Scientist: The target is a DNA-binding LytR/AlgR family response regulator from Actinomycetes, possibly just one domain of it.

Target sequence: MAGAPPADAEPRRPKVASTGSPGATDPAAEPEAAAAEDETIPVELAGVTRFITRSQVRYAEAQGDYARLHTEAGSHLVRIPLTALQERWASAGFVRIHRSTLVSLAHIREVRTERGRVSVVLKDAELQVSRRQGRELRARLLGAAPPATS

Starting minibinder sequence: DEENEEAEIAFSLQQARFMRKLRKKLKGKKKENKRKLIILFMIVFKMEKEEAKESGLDDSAVEYYRKRFIEIMESLENQ

Co-folded model of the target and the binder:
Amino acid sequence: MAGAPPADAEPRRPKVASTGSPGATDPAAEPEAAAAEDETIPVELAGVTRFITRSQVRYAEAQGDYARLHTEAGSHLVRIPLTALQERWASAGFVRIHRSTLVSLAHIREVRTERGRVSVVLKDAELQVSRRQGRELRARLLGAAPPATS
Amino acid sequence: DEENEEAEIAFSLQQARFMRKLRKKLKGKKKENKRKLIILFMIVFKMEKEEAKESGLDDSAVEYYRKRFIEIMESLENQ
Repeated sequence: MAGAPPADAEPRRPKVASTGSPGATDPAAEPEAAAAEDETIPVELAGVTRFITRSQVRYAEAQGDYARLHTEAGSHLVRIPLTALQERWASAGFVRIHRSTLVSLAHIREVRTERGRVSVVLKDAELQVSRRQGRELRARLLGAAPPATS
Repeated sequence: DEENEEAEIAFSLQQARFMRKLRKKLKGKKKENKRKLIILFMIVFKMEKEEAKESGLDDSAVEYYRKRFIEIMESLENQ
């Protein structure tokens, strides 16, 4: 089984999709003044549907085909893969820091280095940044700038 | 020796590009978006610092870019 994407992130690099994309965030999808607004997420527990907002989510953890969303009130399981949340919430300041962890930049209080490892500190959690996801984050942040040649 | 010197030069060029990109991305941003970008850049910077240390780069090269990063952050807070 090939774990790598087939080819090619280059024609569809996040950099190209960031502004000229066919409207992943186009106005037709979100009418409006609400486009700047917080997203409402339905969560279910014991037959009760509750609504939380994206701004309440401090970080999300992958659990199989589900993601566990952590808020001040607790955690909530949603049937959305972490990769899909990563794409959907990228413009809202969520970043992938570990294969299983997506974190809200707005909720980070500290960035630490301990024993050669980088972590981020939230109100009630400390989450490690994996080397691979850190390199992915760097690439997205700086673009695929070519190295200086000669 | 030559291999250490080449690695230090490559690291310095990479960090200079990093600092330029940071300054460009922060220009004109609102305060809340500046905070998010600063945190994001701090995460990346600390990751690169630890990778450089693991590769045996001299602490003075790493420390120089740490000081430059802090200077940029302080200048942005004073605006």

Colleague: All structures and binding effects here are computed rather than measured, so they may be mistaken.

Scientist: The first variant makes K36Y and E50Y in the binder's second helix, where K36 rests against target L105 and E50 against T113 and G116. What happens?

Colleague: It ranks about level with the start, which remains the running best. Y36 extends to target G93 and A106 while keeping L105, but Y50 retains only G116. The aromatic rings bring no net benefit.

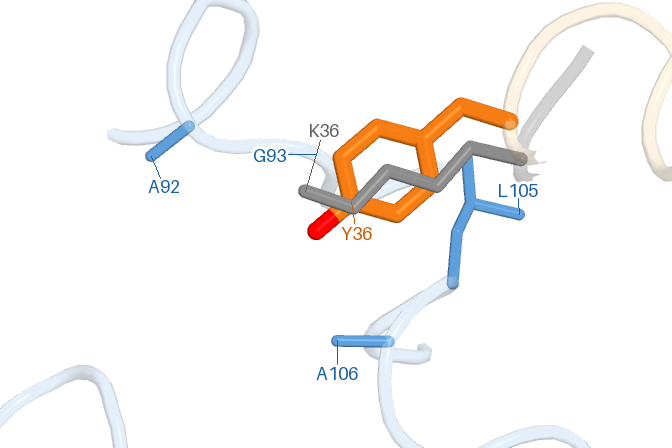
Binder substitution K36Y near target G93, L105 and A106, with the old side chain gray, the new one orange and target residues blue. Only one of the repeated predictions is pictured each time, with dashes for its possible hydrogen bonds; the text goes by what most predictions agree on, which may be fewer bonds.

Scientist: What about R17M with F41S? R17, in the first helix, grazes target A145 and P146, while F41, in the second, leans on L141.

Colleague: Binding is predicted to weaken greatly, and the binder cannot be placed reliably. Serine may leave a hydrophobic patch uncovered, though either substitution could be responsible.

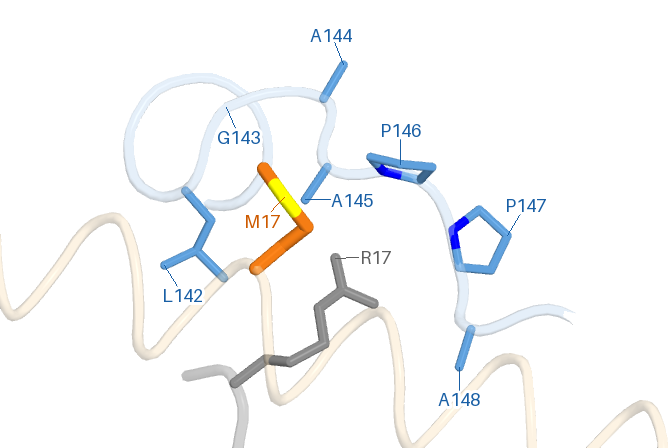
R17M overlaid on the earlier pose, near target A145 and P146.

Scientist: Take L13M, R35I, E50L and E51G together. L13 has no lasting target contact, R35 hydrogen-bonds to the backbone of target I108, E50 meets T113 and G116, and E51 forms a salt bridge with R135.

Colleague: That ranks far lower, with no dependable binding arrangement. Isoleucine cannot supply arginine's hydrogen bond, and glycine tends to loosen helices, but those are only possible causes.

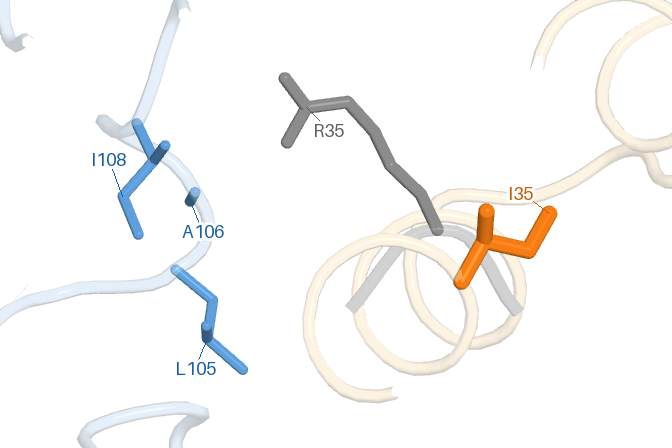
R35I near target L105, A106 and I108.

Scientist: And E51D alone, shortening the acid that pairs with target R135?

Colleague: Predicted binding hardly changes. D51 pairs with target R131 instead, so one salt bridge seems to stand in for another. Binder K21 also loses its hydrogen bond to the L142 backbone.

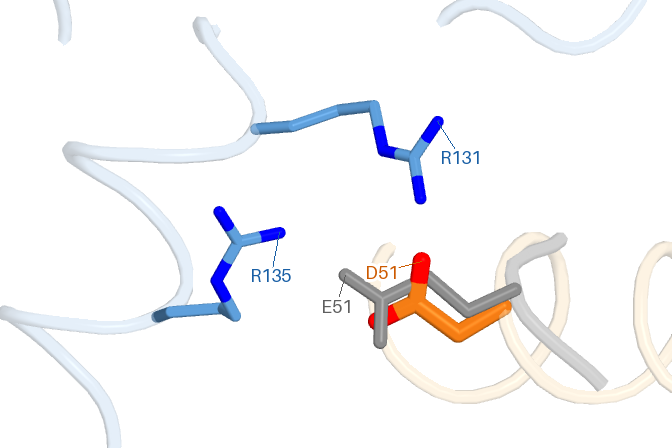
E51D beside target R131 and R135.

Scientist: E51L removes the charge facing R135 altogether. Does that matter?

Colleague: The ranking stays about the same. L51 makes no persistent contact, and the K21 hydrogen bond again disappears. The salt bridge looks dispensable here, perhaps because water competes for exposed charges.

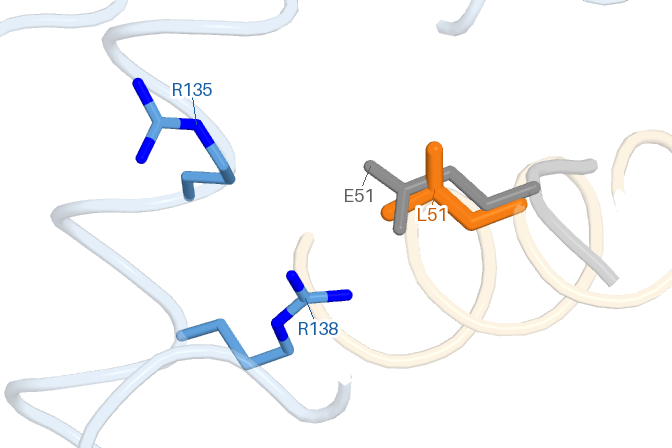
E51L near target R135 and R138.

Scientist: Next come R17L, K21V, K25F and L40M. R17 skims target A145 and P146, K21 touches L142 and bonds to its backbone, K25 meets L141, and L40 sits against L105, L137 and L141.

Colleague: These are predicted to destabilize the complex severely, leaving its geometry uncertain. Trading three positive charges for greasy side chains could upset the first helix, but methionine's fit at position 40 is also open to question.

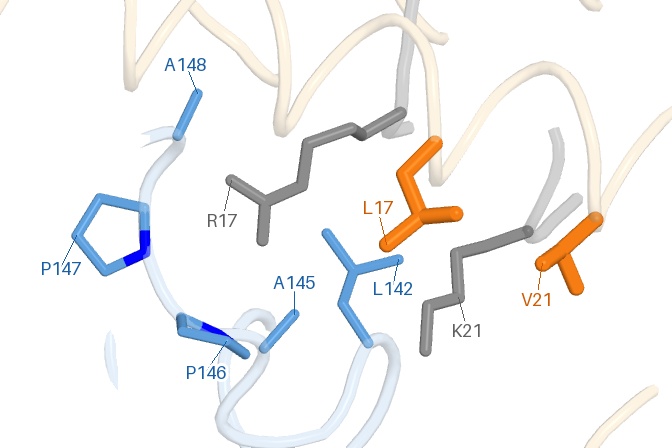
R17L and K21V overlaid on the earlier pose, near target L142, A145 and P146.

Scientist: How does E50R fare, reversing the charge beside target T113 and G116?

Colleague: It ranks much like the start. R50 hydrogen-bonds to the G116 backbone and touches target R131, but that puts like charges close together. Repulsion may offset the new bond.

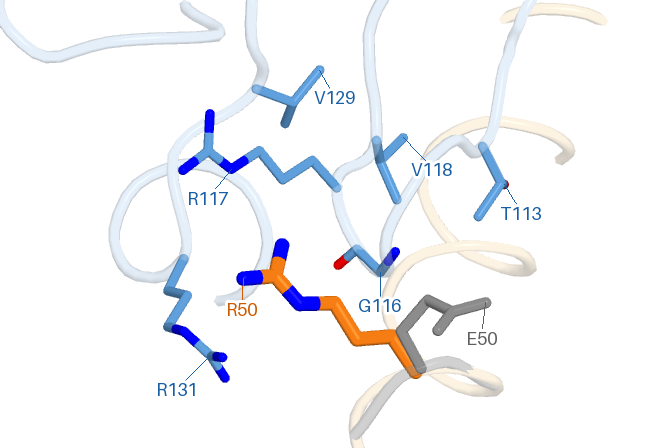
E50R near target T113, G116 and R131.

Scientist: What of I39L, in the second helix against target I108?

Colleague: Predicted binding is essentially unchanged. Leucine keeps that contact, and binder R35 gains a hydrogen bond to the L105 backbone. Either hydrophobic shape appears to fit.

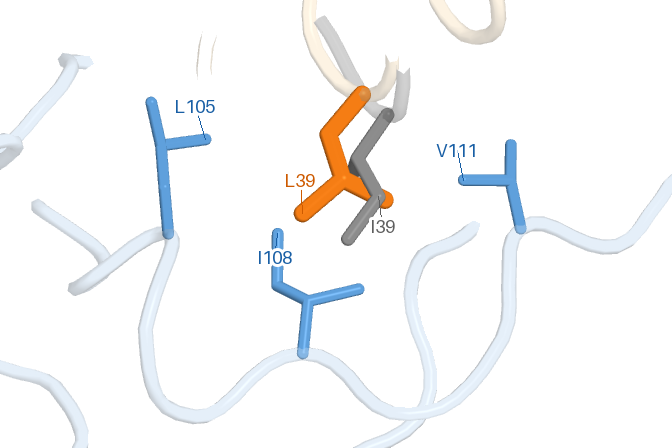
I39L near target L105, I108 and V111.

Scientist: Consider L13M, R17W, V44L and E51Y. L13 has no regular partner, R17 brushes target A145 and P146, V44 nestles against L137, R138 and L141, and E51 pairs with R135.

Colleague: The variant ranks far lower and yields no trustworthy pose. Leucine might crowd the target helix opposite position 44, though its effect is not isolated.

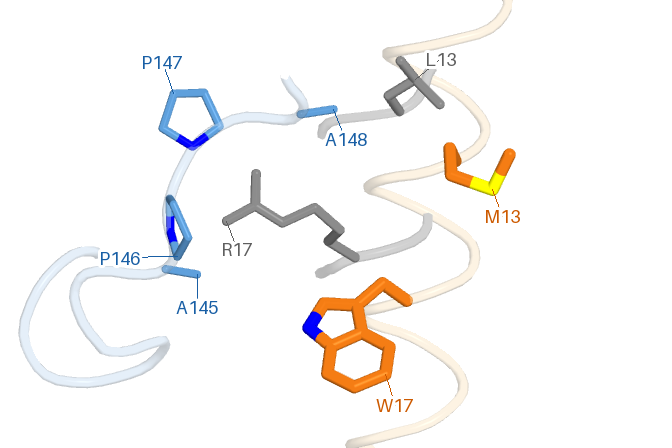
R17W and L13M overlaid on the earlier pose, near target A145 through A148.

Scientist: And R17Y, F41P, I43T and K46N? R17 lightly touches target A145 and P146, and F41 contacts L141. On the target's strand side, I43 meets V111, V120 and V129, and K46 meets V111 and V118.

Colleague: Predicted binding weakens sharply, with no clear placement. Proline disrupts helices and threonine brings a hydroxyl into a hydrophobic site, so either could contribute.

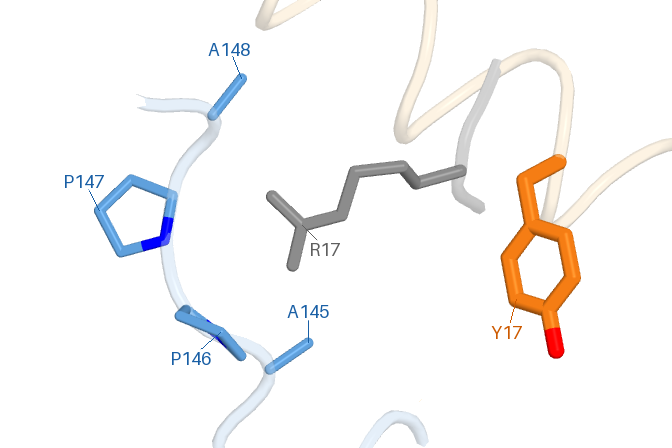
R17Y overlaid on the earlier pose, near target A145 through A148.

Scientist: What about K21R with I39V? K21 touches target L142 and bonds to its backbone, and I39 adjoins I108.

Colleague: They leave the ranking roughly unchanged, so the start is still the running best. R21 preserves lysine's interactions, V39 touches L105 and I108, and binder R35 adds backbone hydrogen bonds to L105 and A106. More contacts need not mean a higher rank.

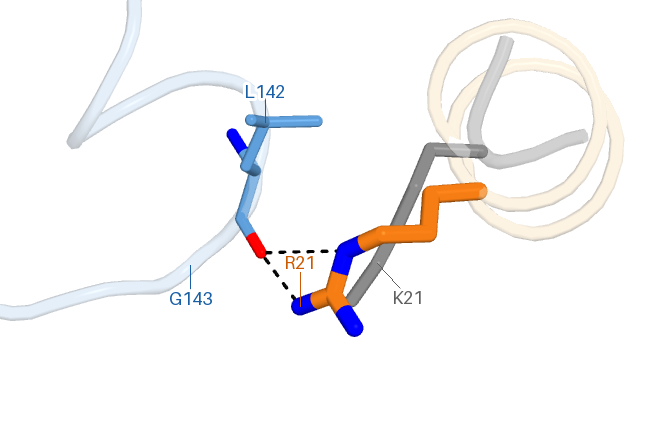
K21R beside target L142 and G143.

Scientist: Now K46A and M47V. K46 lies against target V111 and V118, and M47 against V118, V129 and R131.

Colleague: This pair is predicted to strengthen binding and becomes the running best. A46 keeps V118, while V47 meets V118, R131 and G134. Binder E51 now touches R131, although K21 loses its hydrogen bond. Shorter side chains may let the helix settle closer, but the credit belongs to the pair.

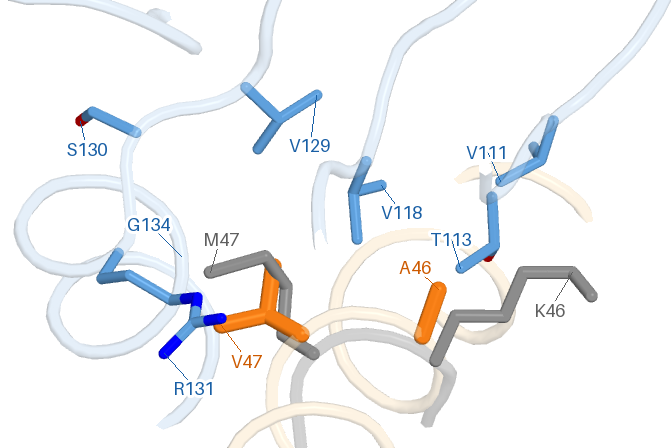
M47V and K46A near target V111, V118, V129, R131 and G134.

Scientist: On that background, what do R17E, K36Q, L40A and V44A do? R17 now grazes target L142, K36 meets L105 and A106, L40 meets L105, L137 and L141, and V44 meets L137 and R138.

Colleague: Together they are predicted to stabilize the complex, and this becomes the running best. E17 has no lasting contact, Q36 and A44 keep their predecessors' partners, and A40 retains L105 and L141. Binder Q15 gains a hydrogen bond to target R138, F18 reaches R138, and I43 reaches L137. Alanine favors helices and may allow a snugger fit, though shedding positive charge near an arginine-rich surface could also help.

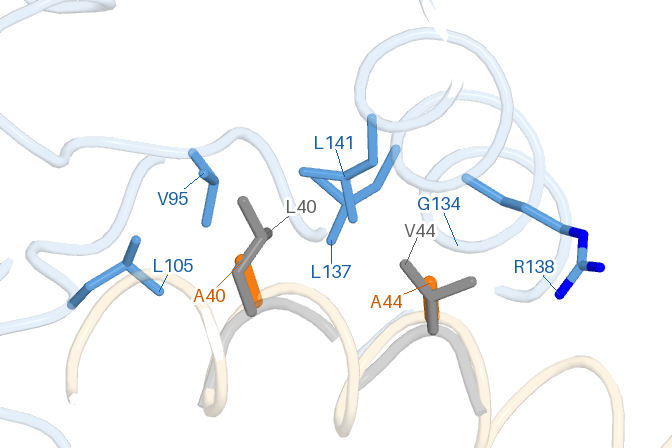
L40A and V44A facing target L105, L137, R138 and L141.

Scientist: Suppose K21R, R35Y, A46K and E50D follow. K21 touches target L142, R35 bonds to the I108 backbone, A46 meets V118, and E50 meets T113 and G116.

Colleague: The rank falls far below the running best, and the pose is unresolved. K21R was tolerated earlier, so restored bulk at 46 or the loss of arginine at 35 seems more suspect, without clearing E50D.

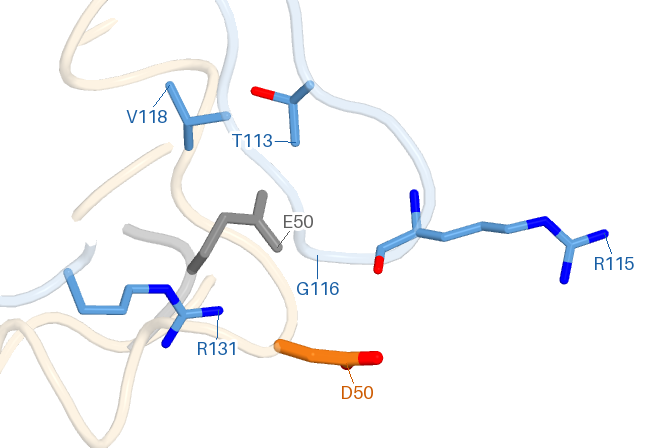
E50D overlaid on the earlier pose, near target T113, G116 and R131.

Scientist: How about F18E and E51H? F18, in the first helix, covers target R138, L141 and L142, while E51 touches R131 and pairs with R135.

Colleague: A large weakening of binding is predicted. E18 forms a salt bridge with R138 but loses L141, and H51 hydrogen-bonds to R131 and R135. Binder Q15 and K21 lose their contacts with R138 and L142, respectively. Since position 51 tolerated earlier changes, losing the ring's hydrophobic cover is the likelier cause.

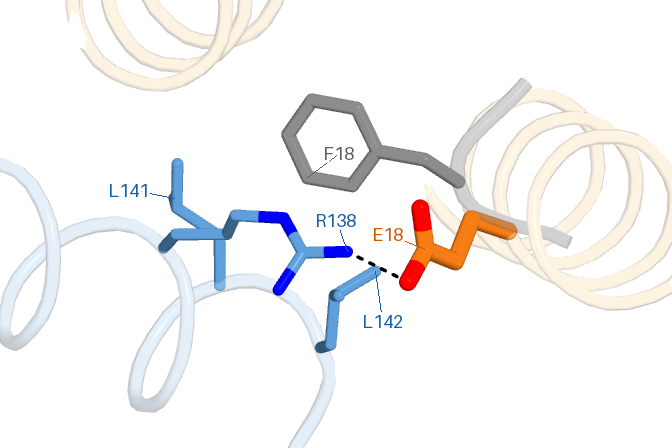
F18E facing target R138, L141 and L142.

Scientist: Another variant has K21M, Q36A, I43F and K49I. K21 contacts target L142, Q36 contacts L105 and A106, I43 sits among V111, V120, V129 and L137, and K49 skims T113.

Colleague: It ranks much lower. M21 keeps L142, A36 keeps only L105, and I49 has no settled partner. F43 reaches V95 and I97 but gives up V120, while binder V47 loses V129 and E51 loses its packing against R131. The ring may wedge the helix out of its seat, though it is not tested alone.

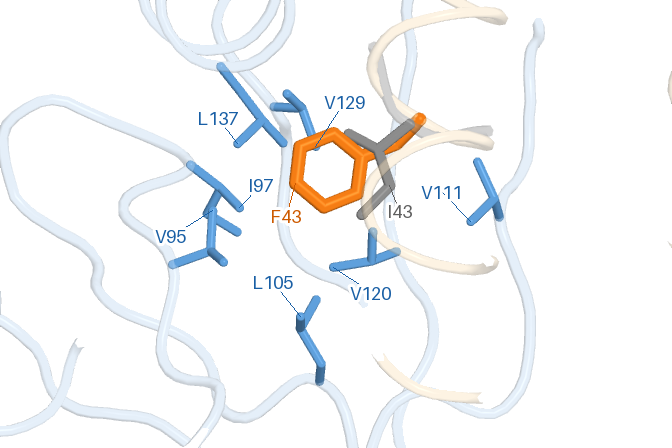
I43F among target V95, I97, V111, V120, V129 and L137.

Scientist: What follows from Q14W, K21W, F41V and V47W? Q14 has a backbone hydrogen bond with target R138, K21 touches L142, F41 touches L141, and V47 fits against V118, V129, R131 and G134.

Colleague: The prediction is a strongly destabilized complex with a shifted pose. W14 meets target P147, W21 meets P11, V41 scarcely reaches L141, and W47 lies against V118, S130 and R131. Despite new contacts elsewhere, binder F18 loses R138 and L141. The tryptophans may be too bulky for the original fit.

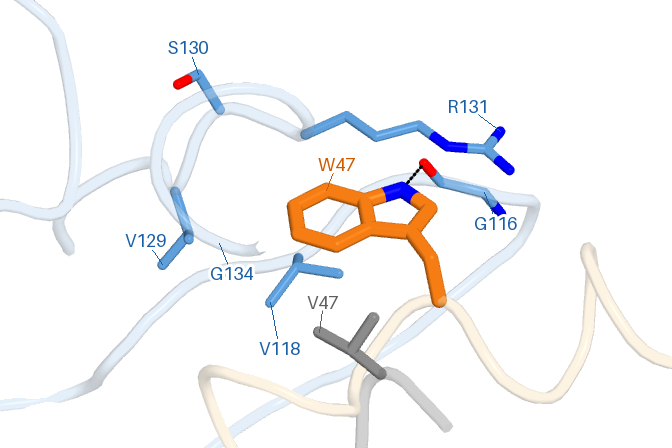
V47W near target V118, V129, S130, R131 and G134.

Scientist: And F18Y with K21A? F18 covers target R138, L141 and L142, and K21 also meets L142.

Colleague: That ranks lower. Y18 loses L141, A21 only brushes L142, and binder Q15 no longer bonds to R138. Both substitutions seem to thin the cover over these leucines, so neither takes sole blame.

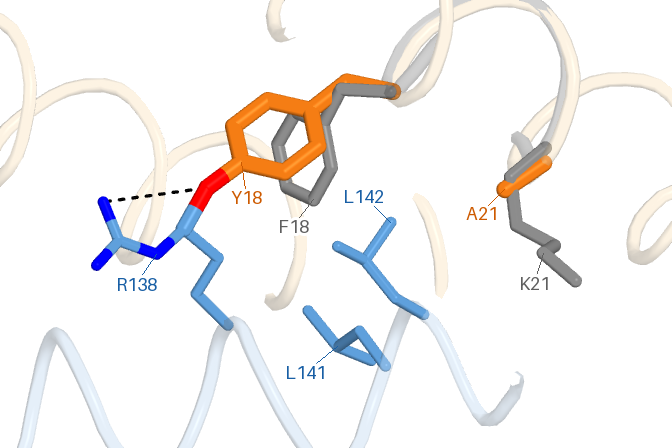
F18Y and K21A beside target R138, L141 and L142.

Scientist: What about K49S alone, where the second-helix lysine just grazes target T113?

Colleague: It is predicted to strengthen binding and becomes the running best. S49 makes no persistent target contact, so the contacts do not explain the gain.

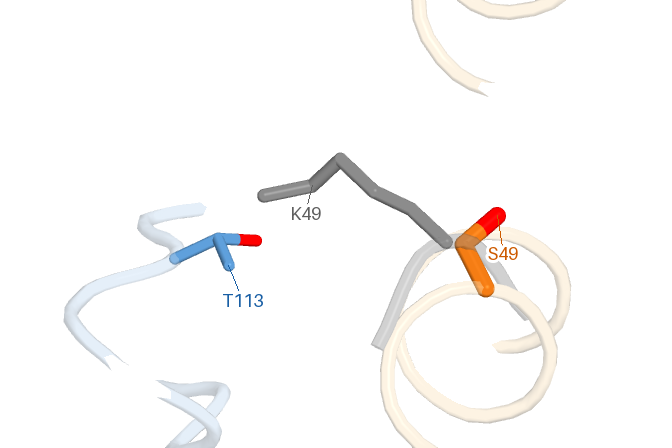
K49S near target T113.

Scientist: Which design is best overall?

Colleague: That one, carrying R17E, K36Q, L40A, V44A, K46A, M47V and K49S. It ranks far higher than the start, with a confidently predicted interface.

Final sequence: DEENEEAEIAFSLQQAEFMRKLRKKLKGKKKENKRQLIIAFMIAFAVESEEAKESGLDDSAVEYYRKRFIEIMESLENQ

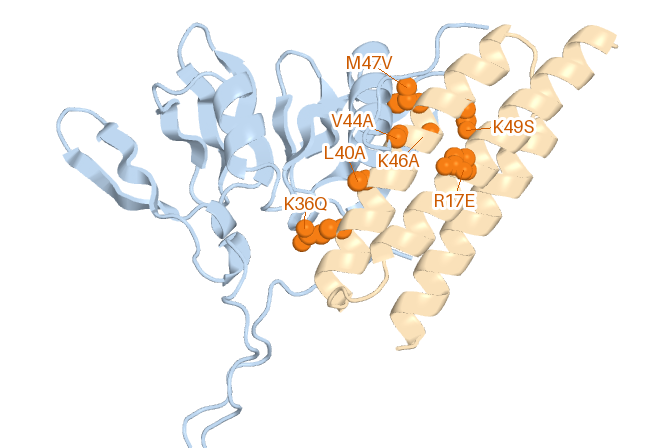
The final complex, with the target pale blue, the binder pale orange and side chains that differ from the start as orange spheres.

Scientist: So what does this target want from a binder?

Colleague: The predictions favor a helix presenting compact hydrophobic side chains. Binder I43 sits among target V111, V120, V129 and L137, surrounded by alanines at 40, 44 and 46 and valine at 47, although those small residues arrive in groups. Position 39 accepts isoleucine, leucine or valine against I108. F18 and F41 cover the target's leucine patch at L141 and L142, helped by a long side chain at 21.

Around the edge, Q36 meets L105 and A106, and serine is preferred to lysine at 49. Binder E48, E51 and E54 pair with target R138, R135 and R131, respectively, though position 51 need not be acidic, and 50 is tolerant too.

Judging from combined substitutions, the predictions disfavor large aromatics at 43 or 47, replacing either phenylalanine with something small or polar, and proline or glycine within the binding helix.